The target is an HP0268 domain-containing protein from Helicobacter, possibly just one domain of it: MELKIARADLHTKKKNEAKISLDEIKTRVQEHNEHAFYLDGTNTHKDMQKAKASLEKSGLRVQLNEVRYGLDDNTYIYELYVV

The starting binder is a nanobody (VHH): EVQLVESGGGLVQAGDSLRLSCTASGRTFNDLLFAWFRQAPGKEREFVSVILPVVGATDYADSVRGRFSISADSAKNTVYLQMNSLKPEDTAVYYCAVRLVSEGRGPVTDENFYHWGQGTQVTVSS

Co-folded model of the target and the binder:
């Protein structure tokens, strides 16, 4: 499963199509001590919930948050906090 | 507790530029969502611009889009509002405000921000 990474160019630049796999998230948590991941708002809520569940089944603790940063209802990103 | 210090306001002529600064202390910079609001005499406080420094995402009110630019410098714990092509209707007290990224579910309206600077006056003469 791959997730779209949140980028600064959401409103002023061409959309970034960079992605991160759940395996790369696991590697960054376990080998690089990274815990916060910011995923694009165009990932579906269903897919974000599936990603959370998959990481939890791998033995990680996961908190999934929606972060609003703008005026329109669709100007948000996801924060995935993994330990 | 977070503290915010605004600076950079002043009296300028229509068409001029100003840059406002908002320096934060007392909390990790990338844990904050920053916004600028403004209040003109006799008007309600209105949203101007917002930045989420951790990813650099931004938004603007339509009245300032294309003229104002918000940015962040995490090394200086500072958010900037570059205001170009200023108009007399931009005259207001400008406020910097923050909320936590982890608590940022509500819209970017003034009731959803918990810490505010004291404001800086911008006056644009015709």
């Amino acid at each position: 499963m791959e997730l779209k990474i949140a980028r600064a160019d959401l409103h002023t630049k061409k959309k970034n199509e960079a992605k991160i796999s759940l395996d790369e998230i696991k590697t960054r948590v376990q080998e690089h001590n990274e815990h916060a991941f910011y995923l694009d708002g165009t990932n579906t809520h269903k897919d974000m919930q599936k990603a959370k569940a998959s990481l939890e089944k791998s033995g990680l603790r996961v908190q999934l948050n929606e972060v609003r940063y703008g005026l329109d209802d669709n100007t948000y990103i996801y924060e995935l906090y993994v330990v | 507790e977070v503290q915010l210090v605004e600076s950079g306001g002043g009296l300028v002529q229509a068409g001029d530029s100003l840059r406002l600064s908002c320096t934060a202390s007392g909390r990790t910079f990338n844990d904050l969502l920053f916004a600028w609001f403004r209040q003109a005499p006799g008007k309600e406080r209105e949203f101007v611009s917002v930045i989420l420094p951790v990813v650099g995402a931004t938004d603007y009110a339509d009245s300032v889009r294309g003229r104002f630019s918000i940015s962040a410098d995490s090394a200086k714990n500072t958010v900037y509002l570059q205001m170009n092509s200023l108009k007399p209707e931009d005259t207001a007290v400008y406020y910097c405000a923050v909320r936590l990224v982890s608590e940022g579910r509500g819209p970017v309206t003034d009731e959803n921000f918990y810490h505010w600077g004291q404001g800086t006056q911008v006056t644009v003469s015709s």

Residues are numbered sequentially along each chain, not by an antibody scheme. The site on the target comprises strand residues Y38, N65 to R68, I77 and E79, and loop residues A6 to A8, Y69 to D72 and T75. The nanobody meets it mostly through its CDR2 and CDR3 loops. All structures and changes in binding here come from computation, not experiment. Each mutant is made from, and compared with, the parent sequence, meaning the best design so far.

The binder's L52, in CDR2, rests against the target's V67, Y69 and I77. What does L52F do? Computed binding goes down, and the mutant has no reliable pose. Phenylalanine is also hydrophobic, but its rigid ring is probably too bulky for a space that fits leucine.

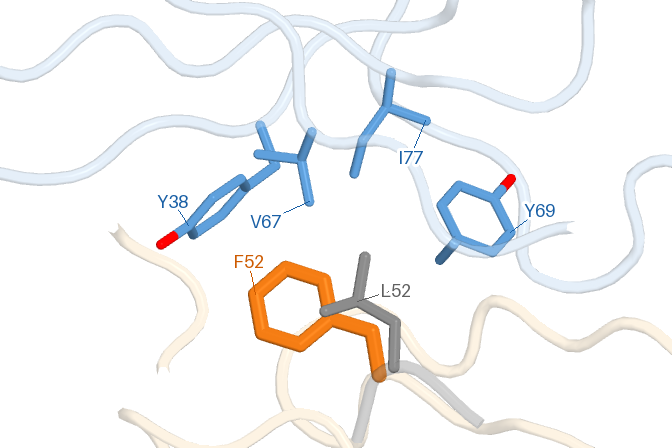
L52F beside target Y38, V67, Y69 and I77, with the old side chain gray, the new one orange and target residues blue. Dashes in these pictures mark polar contacts in a single prediction; a bond that most other predictions lack is treated as absent in the text.

In CDR3, V101 packs against the target's V67, G104 forms a backbone-to-backbone hydrogen bond with target R68, and G106 grazes R68. How does V101E/G104Y/G106P fare? It is a far poorer predicted binder, with no dependable placement on the target. A charge at a hydrophobic contact, a large ring near the target's backbone or a proline stiffening the loop could each be responsible.

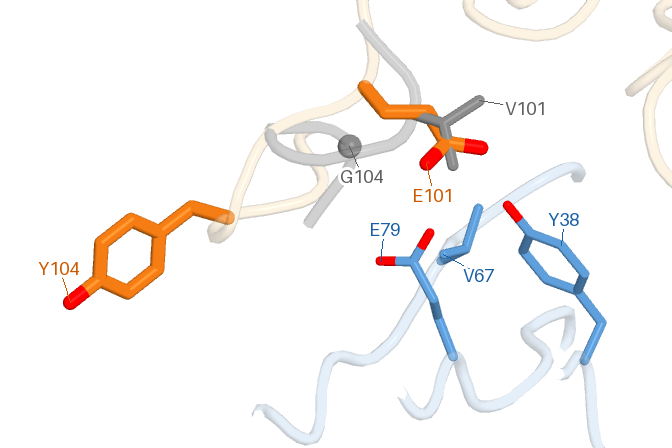
V101E and G104Y with target Y38, V67 and E79.

The binder's E103, also in CDR3, makes no lasting contact with the target. Does E103N matter? Computed binding goes up, and this mutant becomes the parent sequence. N103 makes no lasting contact either, so contacts do not explain the gain. Removing a negative charge may help near the target's acidic E66 and E79, but that is conjecture.

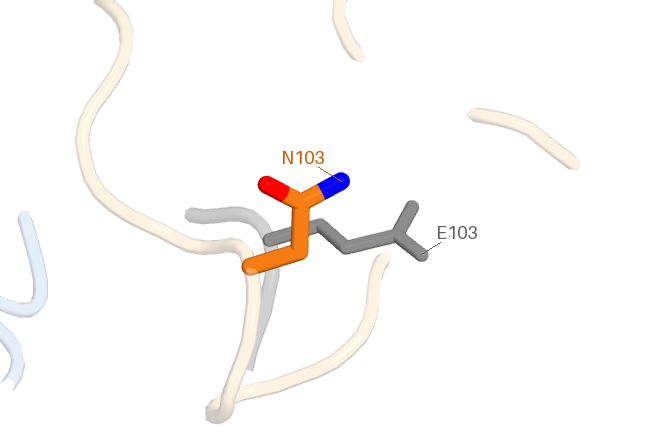
E103N, with no target residue near enough to draw.

R99, in CDR3, hydrogen-bonds to the backbone of the target's R68. What follows from R99Y? Predicted binding falls sharply, and no trustworthy pose emerges. Arginine carries hydrogen-bond donors at the end of a long, flexible side chain, and a stiff tyrosine probably cannot reach the same backbone atom.

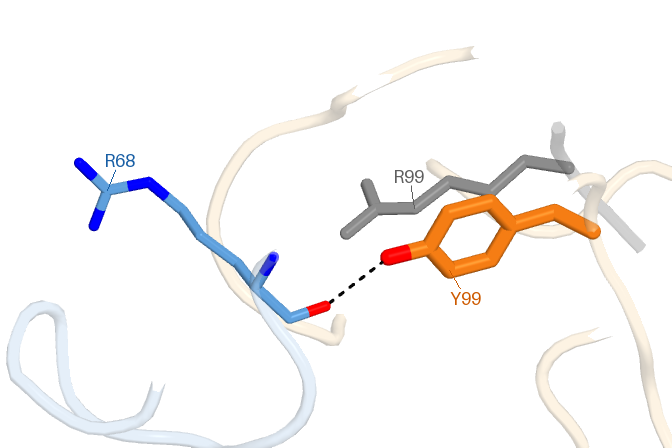
R99Y with target R68.

T58, in CDR2, only brushes the target's H11 and Y69. What is the effect of T58S? Computed binding is essentially unchanged, and the parent sequence stays. S58 brushes target L10 and Y69. Serine keeps the hydroxyl, and the lost methyl group apparently does little at this edge of the interface.

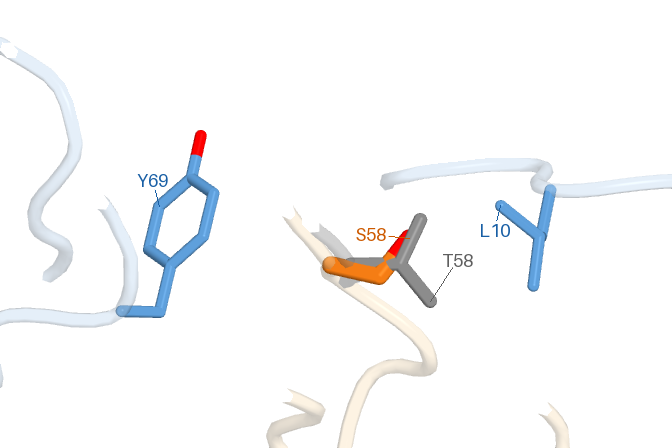
T58S with target L10 and Y69.

The binder's A57 lies against the target's Y69, while G106 and P107 just graze target R68. What happens with A57L/G106H/P107S? The mutant is a better predicted binder, and all three mutations are carried forward. L57 still lies against Y69, and H106 and S107 still only graze R68. Leucine offers the ring more hydrophobic surface, but replacing a glycine and a proline may also reshape CDR3, so no single mutation can take the credit.

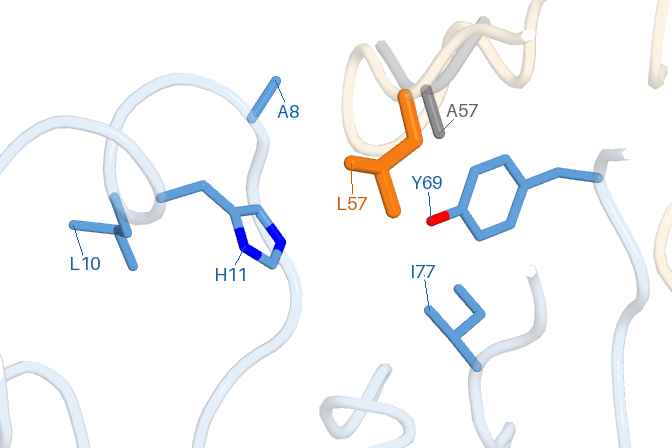
A57L with target A8, L10, H11, Y69 and I77.

D59, in CDR2, sits against the target's G70 and hydrogen-bonds to the backbone of target L71. How does D59G compare? Computed binding drops. G59 only skims Y69, and the binder's L33 and L52 lose their packing on that ring, although L57 gains target I77 and V101 gains target Y38. Without a side chain to hold the target's loop, the binder seems to settle differently.

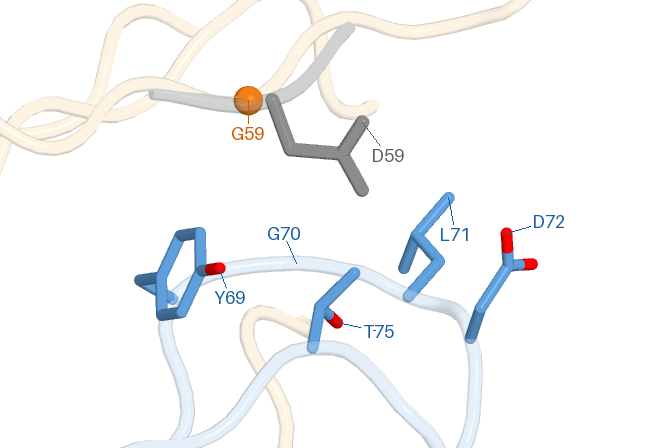
D59G with the target's Y69 to D72 and T75.

In the parent sequence, the CDR3 residue R105 lightly touches the target's E66 and R68. Does R105N change anything? Predicted binding stays about level, and the mutation is not kept. N105 packs against E66 and forms a backbone-to-backbone hydrogen bond with it. The new contacts bring no clear benefit, and the arginine's charge appears dispensable.

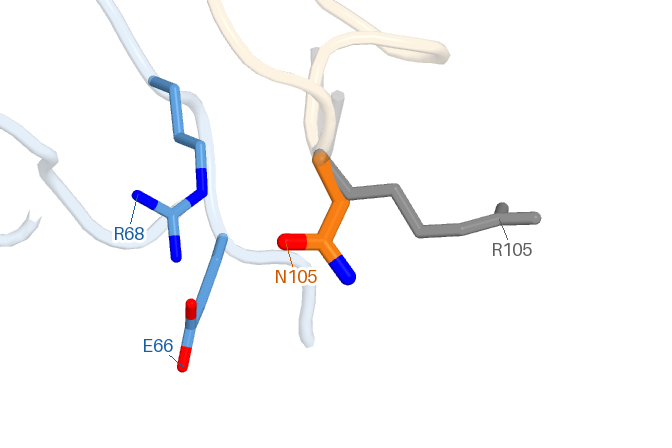
R105N with target E66 and R68.

The binder's T58 brushes target Y69, G104 bonds to the backbone of R68, and R105 grazes E66 and R68. What about T58S/G104L/R105G? This is a poorer predicted binder. S58 still brushes Y69, G105 bonds to the backbone of E66, and V101 picks up target Y38. L104 leans on target N65, and the bond from this position to R68 is gone. Since T58S and another mutation at 105 were each neutral, a bulky leucine displacing the loop is the likeliest cause, though it is not tested alone.

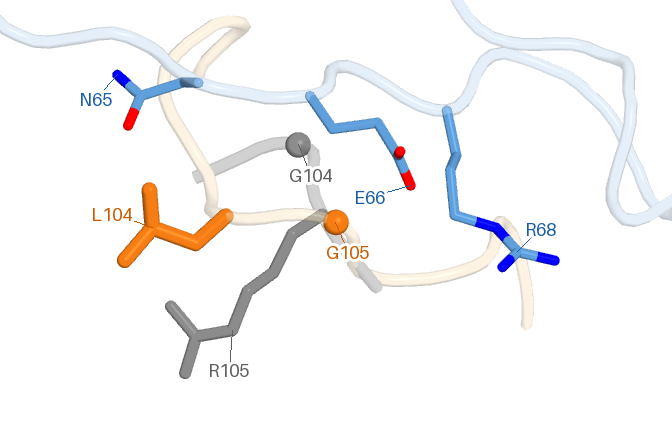
G104L and R105G with target N65, E66 and R68, the old binder laid onto the new pose.

The binder's V101 rests on the target's V67. What does the extra carbon of V101I do? Computed binding hardly moves, so valine stays. I101 packs against target Y38 instead of V67, apparently trading one hydrophobic contact for a comparable one.

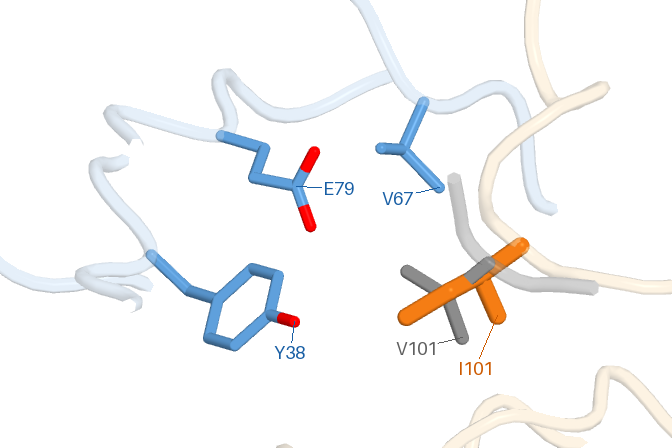
V101I with target Y38, V67 and E79.

The binder's L57 presses against the target's Y69. Where does L57G lead? Predicted binding goes down steeply. G57 scarcely reaches Y69, and the binder's L52 loses its contact with target V67. A side chain here probably both covers the ring and steadies CDR2. Glycine also loosens the backbone, so this does not reveal how much leucine adds over alanine.

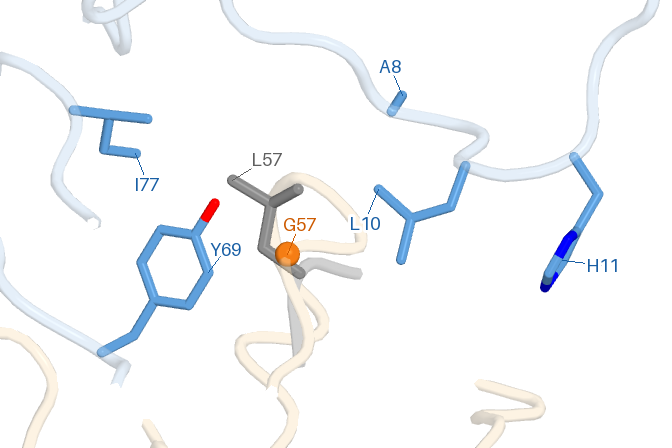
L57G with target A8, L10, H11, Y69 and I77.

The binder's G104 has no side chain and holds the target's R68 through a backbone hydrogen bond. How does G104S fare? It is a far better predicted binder and becomes the parent sequence. S104 keeps the bond to R68 and adds packing against target V67. Serine seems small enough to fill a gap without pushing the backbones apart, as leucine may have done, and it may also make the loop less floppy.

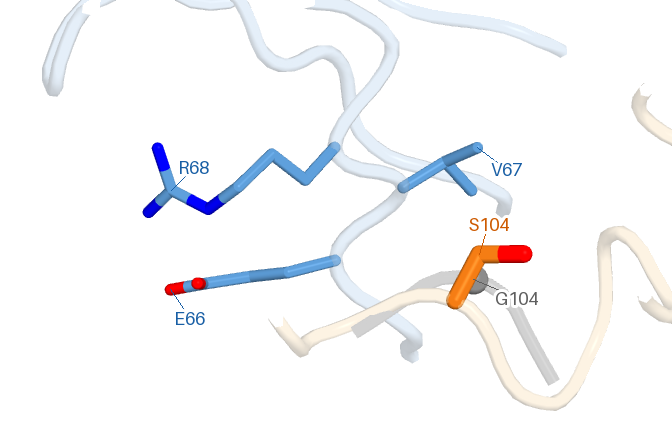
G104S with target E66, V67 and R68.

The binder's V101 and S104 both touch target V67, S104 bonds to R68, and S102 skims N65 and E79. What comes of V101L/S102G/S104P? Computed binding falls a long way. L101 moves to target Y38, the backbone of G102 bonds to N65, and P104 merely grazes E66. Proline lacks a backbone NH and restricts the loop's shape, which could explain the lost contacts with V67 and R68, though the other mutations may contribute.

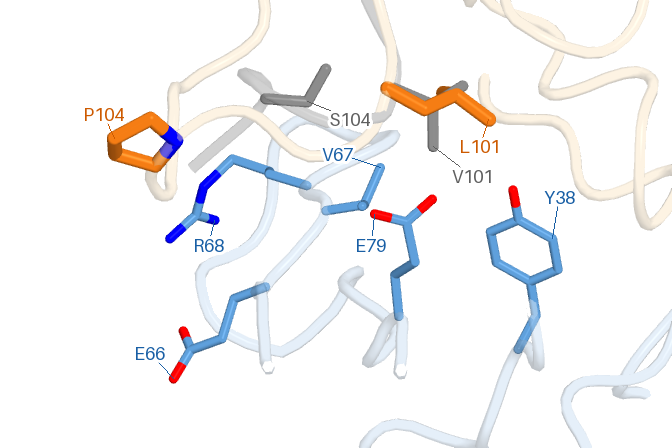
V101L and S104P with target Y38, E66, V67, R68 and E79.

N30, in CDR1, has no stable contact with the target, while V101 and S104 meet V67 and S104 bonds to R68. What does N30D/V101I/S104P do? The result is a much poorer predicted binder. D30 makes no stable contact, I101 stays on V67, and P104 only brushes E66 and R68. In CDR2, V55 gains target A6, but V50 loses Y69 and L52 loses V67. V101I was neutral in an earlier parent sequence, so proline is the main suspect, although N30D is never tested alone.

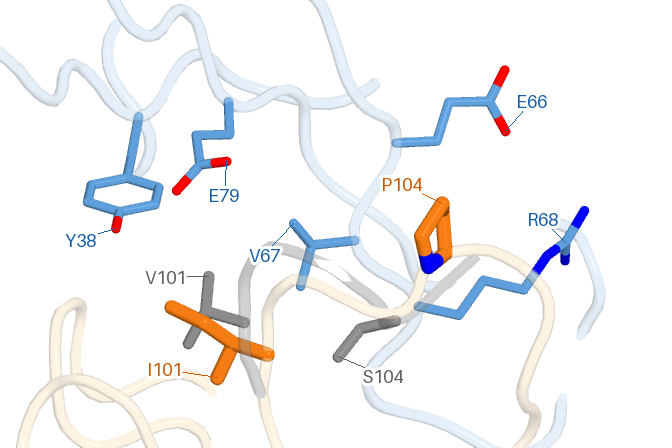
V101I and S104P with target Y38, E66, V67, R68 and E79.

The binder's D59 holds the target's G70 and L71, S102 skims N65 and E79, and R105 skims E66 and R68. How does D59L/S102T/R105N compare? Predicted binding drops heavily, and the mutant finds no convincing pose. R105N was tolerated earlier and S102T is conservative, which points to D59L without proving it. Leucine's side chain cannot hydrogen-bond to the target's loop and may crowd it.

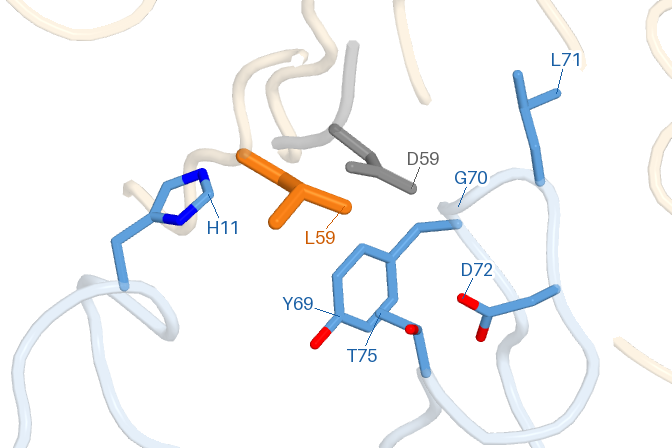
D59L with target H11, Y69 to D72 and T75.

V54, in CDR2, leans on the target's Y38. What is the effect of V54A? Computed binding goes down a great deal. A54 still touches Y38 and the binder's V101 now does too, but L52 loses both V67 and Y69 on the target. Valine's branched side chain may prop CDR2 in the position that seats L52.

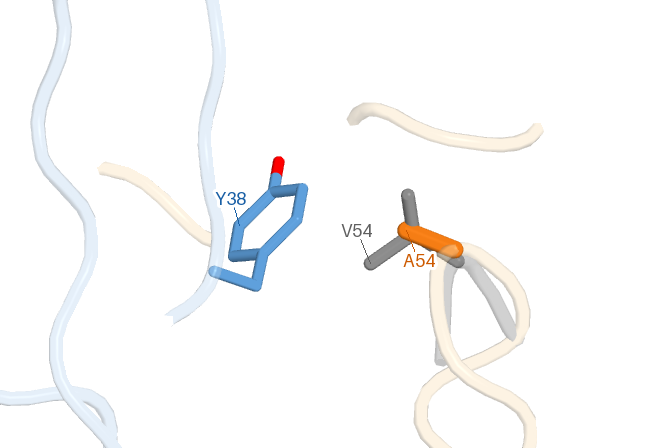
V54A with target Y38.

The binder's D59 packs against target G70 and bonds to the backbone of L71. What happens with D59N, similar in shape but uncharged? Predicted binding is much the same, and aspartate is retained. N59 packs against target Y69 and bonds to its backbone instead. The binder's S107 gains a bond to the backbone of G70, while L33 loses Y69. Taken with the glycine and leucine mutants, this suggests that hydrogen bonding to the loop matters more than charge.

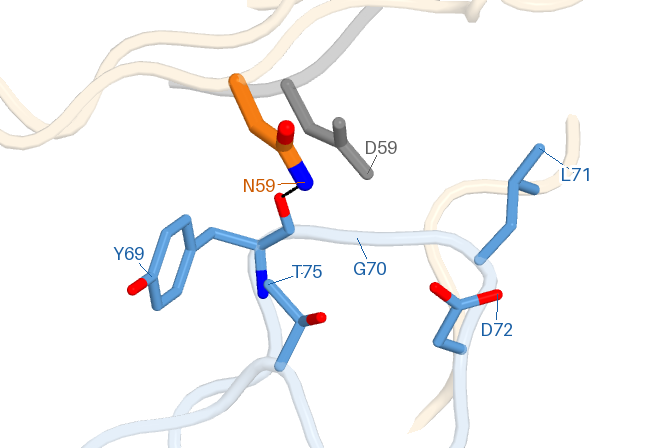
D59N with the target's Y69 to D72 and T75.

In CDR3, V101 and S104 contact target V67, S104 bonds to R68, and R105 grazes E66 and R68. What does V101L/S104P/R105P bring? It is a far poorer predicted binder. L101 touches both Y38 and V67, but neither proline keeps a steady contact, and the binder's V108 loses target Y69. Adjacent prolines probably bend the loop away. Every mutant containing S104P loses the bond from 104 to R68, although none tests that mutation alone.

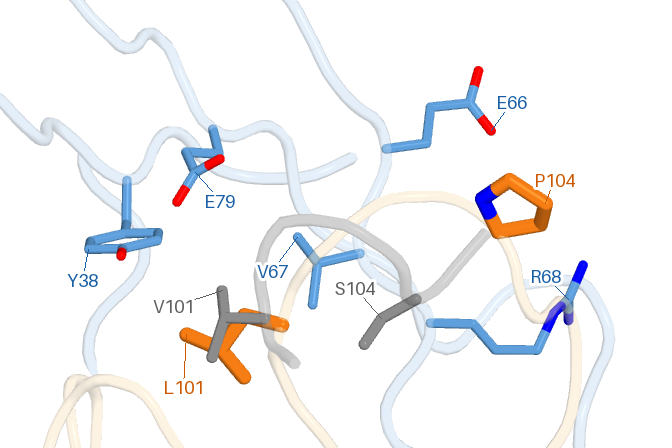
V101L and S104P with target Y38, E66, V67, R68 and E79.

The best design overall carries A57L/E103N/G104S/G106H/P107S. It is a far better predicted binder than the starting nanobody, with a confidently modelled interface: EVQLVESGGGLVQAGDSLRLSCTASGRTFNDLLFAWFRQAPGKEREFVSVILPVVGLTDYADSVRGRFSISADSAKNTVYLQMNSLKPEDTAVYYCAVRLVSNSRHSVTDENFYHWGQGTQVTVSS

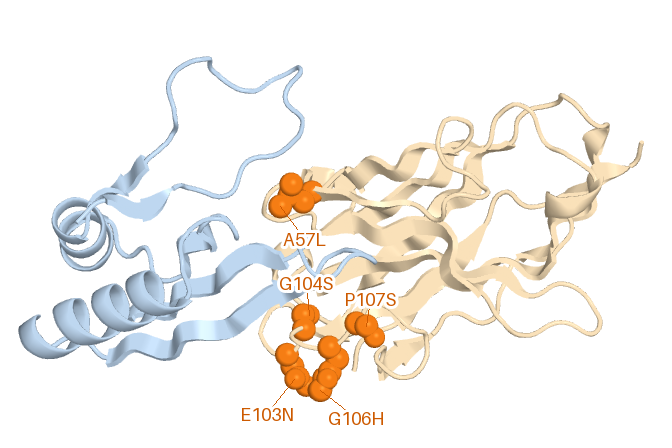
The final complex, with the target pale blue, the binder pale orange and side chains that differ from the start as orange spheres.

For this target, the predictions favor well-fitted hydrophobic side chains over Y38, V67, Y69 and I77. The binder supplies L52 against V67, Y69 and I77, V54 and V55 against Y38, and L57 against R7, Y69 and I77, with valine or isoleucine serving at 101. Its L33, V50 and V108 add cover on Y69, and F47 and V108 meet L71.

The predictions also favor hydrogen bonds to the target's exposed backbone. These come from arginine at 99 and a small residue at 104, best serine, both reaching R68, and from aspartate or asparagine at 59, reaching the Y69 to L71 loop. The backbone of V55 also bonds to target A8. Away from the contacts, asparagine is preferred to glutamate at 103, while 58 and 105 tolerate serine and asparagine respectively. The computed results argue against phenylalanine at 52, tyrosine at 99, alanine at 54 and glycine at 57 or 59. On the weaker evidence of combined mutations, they also discourage leucine at 59 and proline or bulky residues at 104.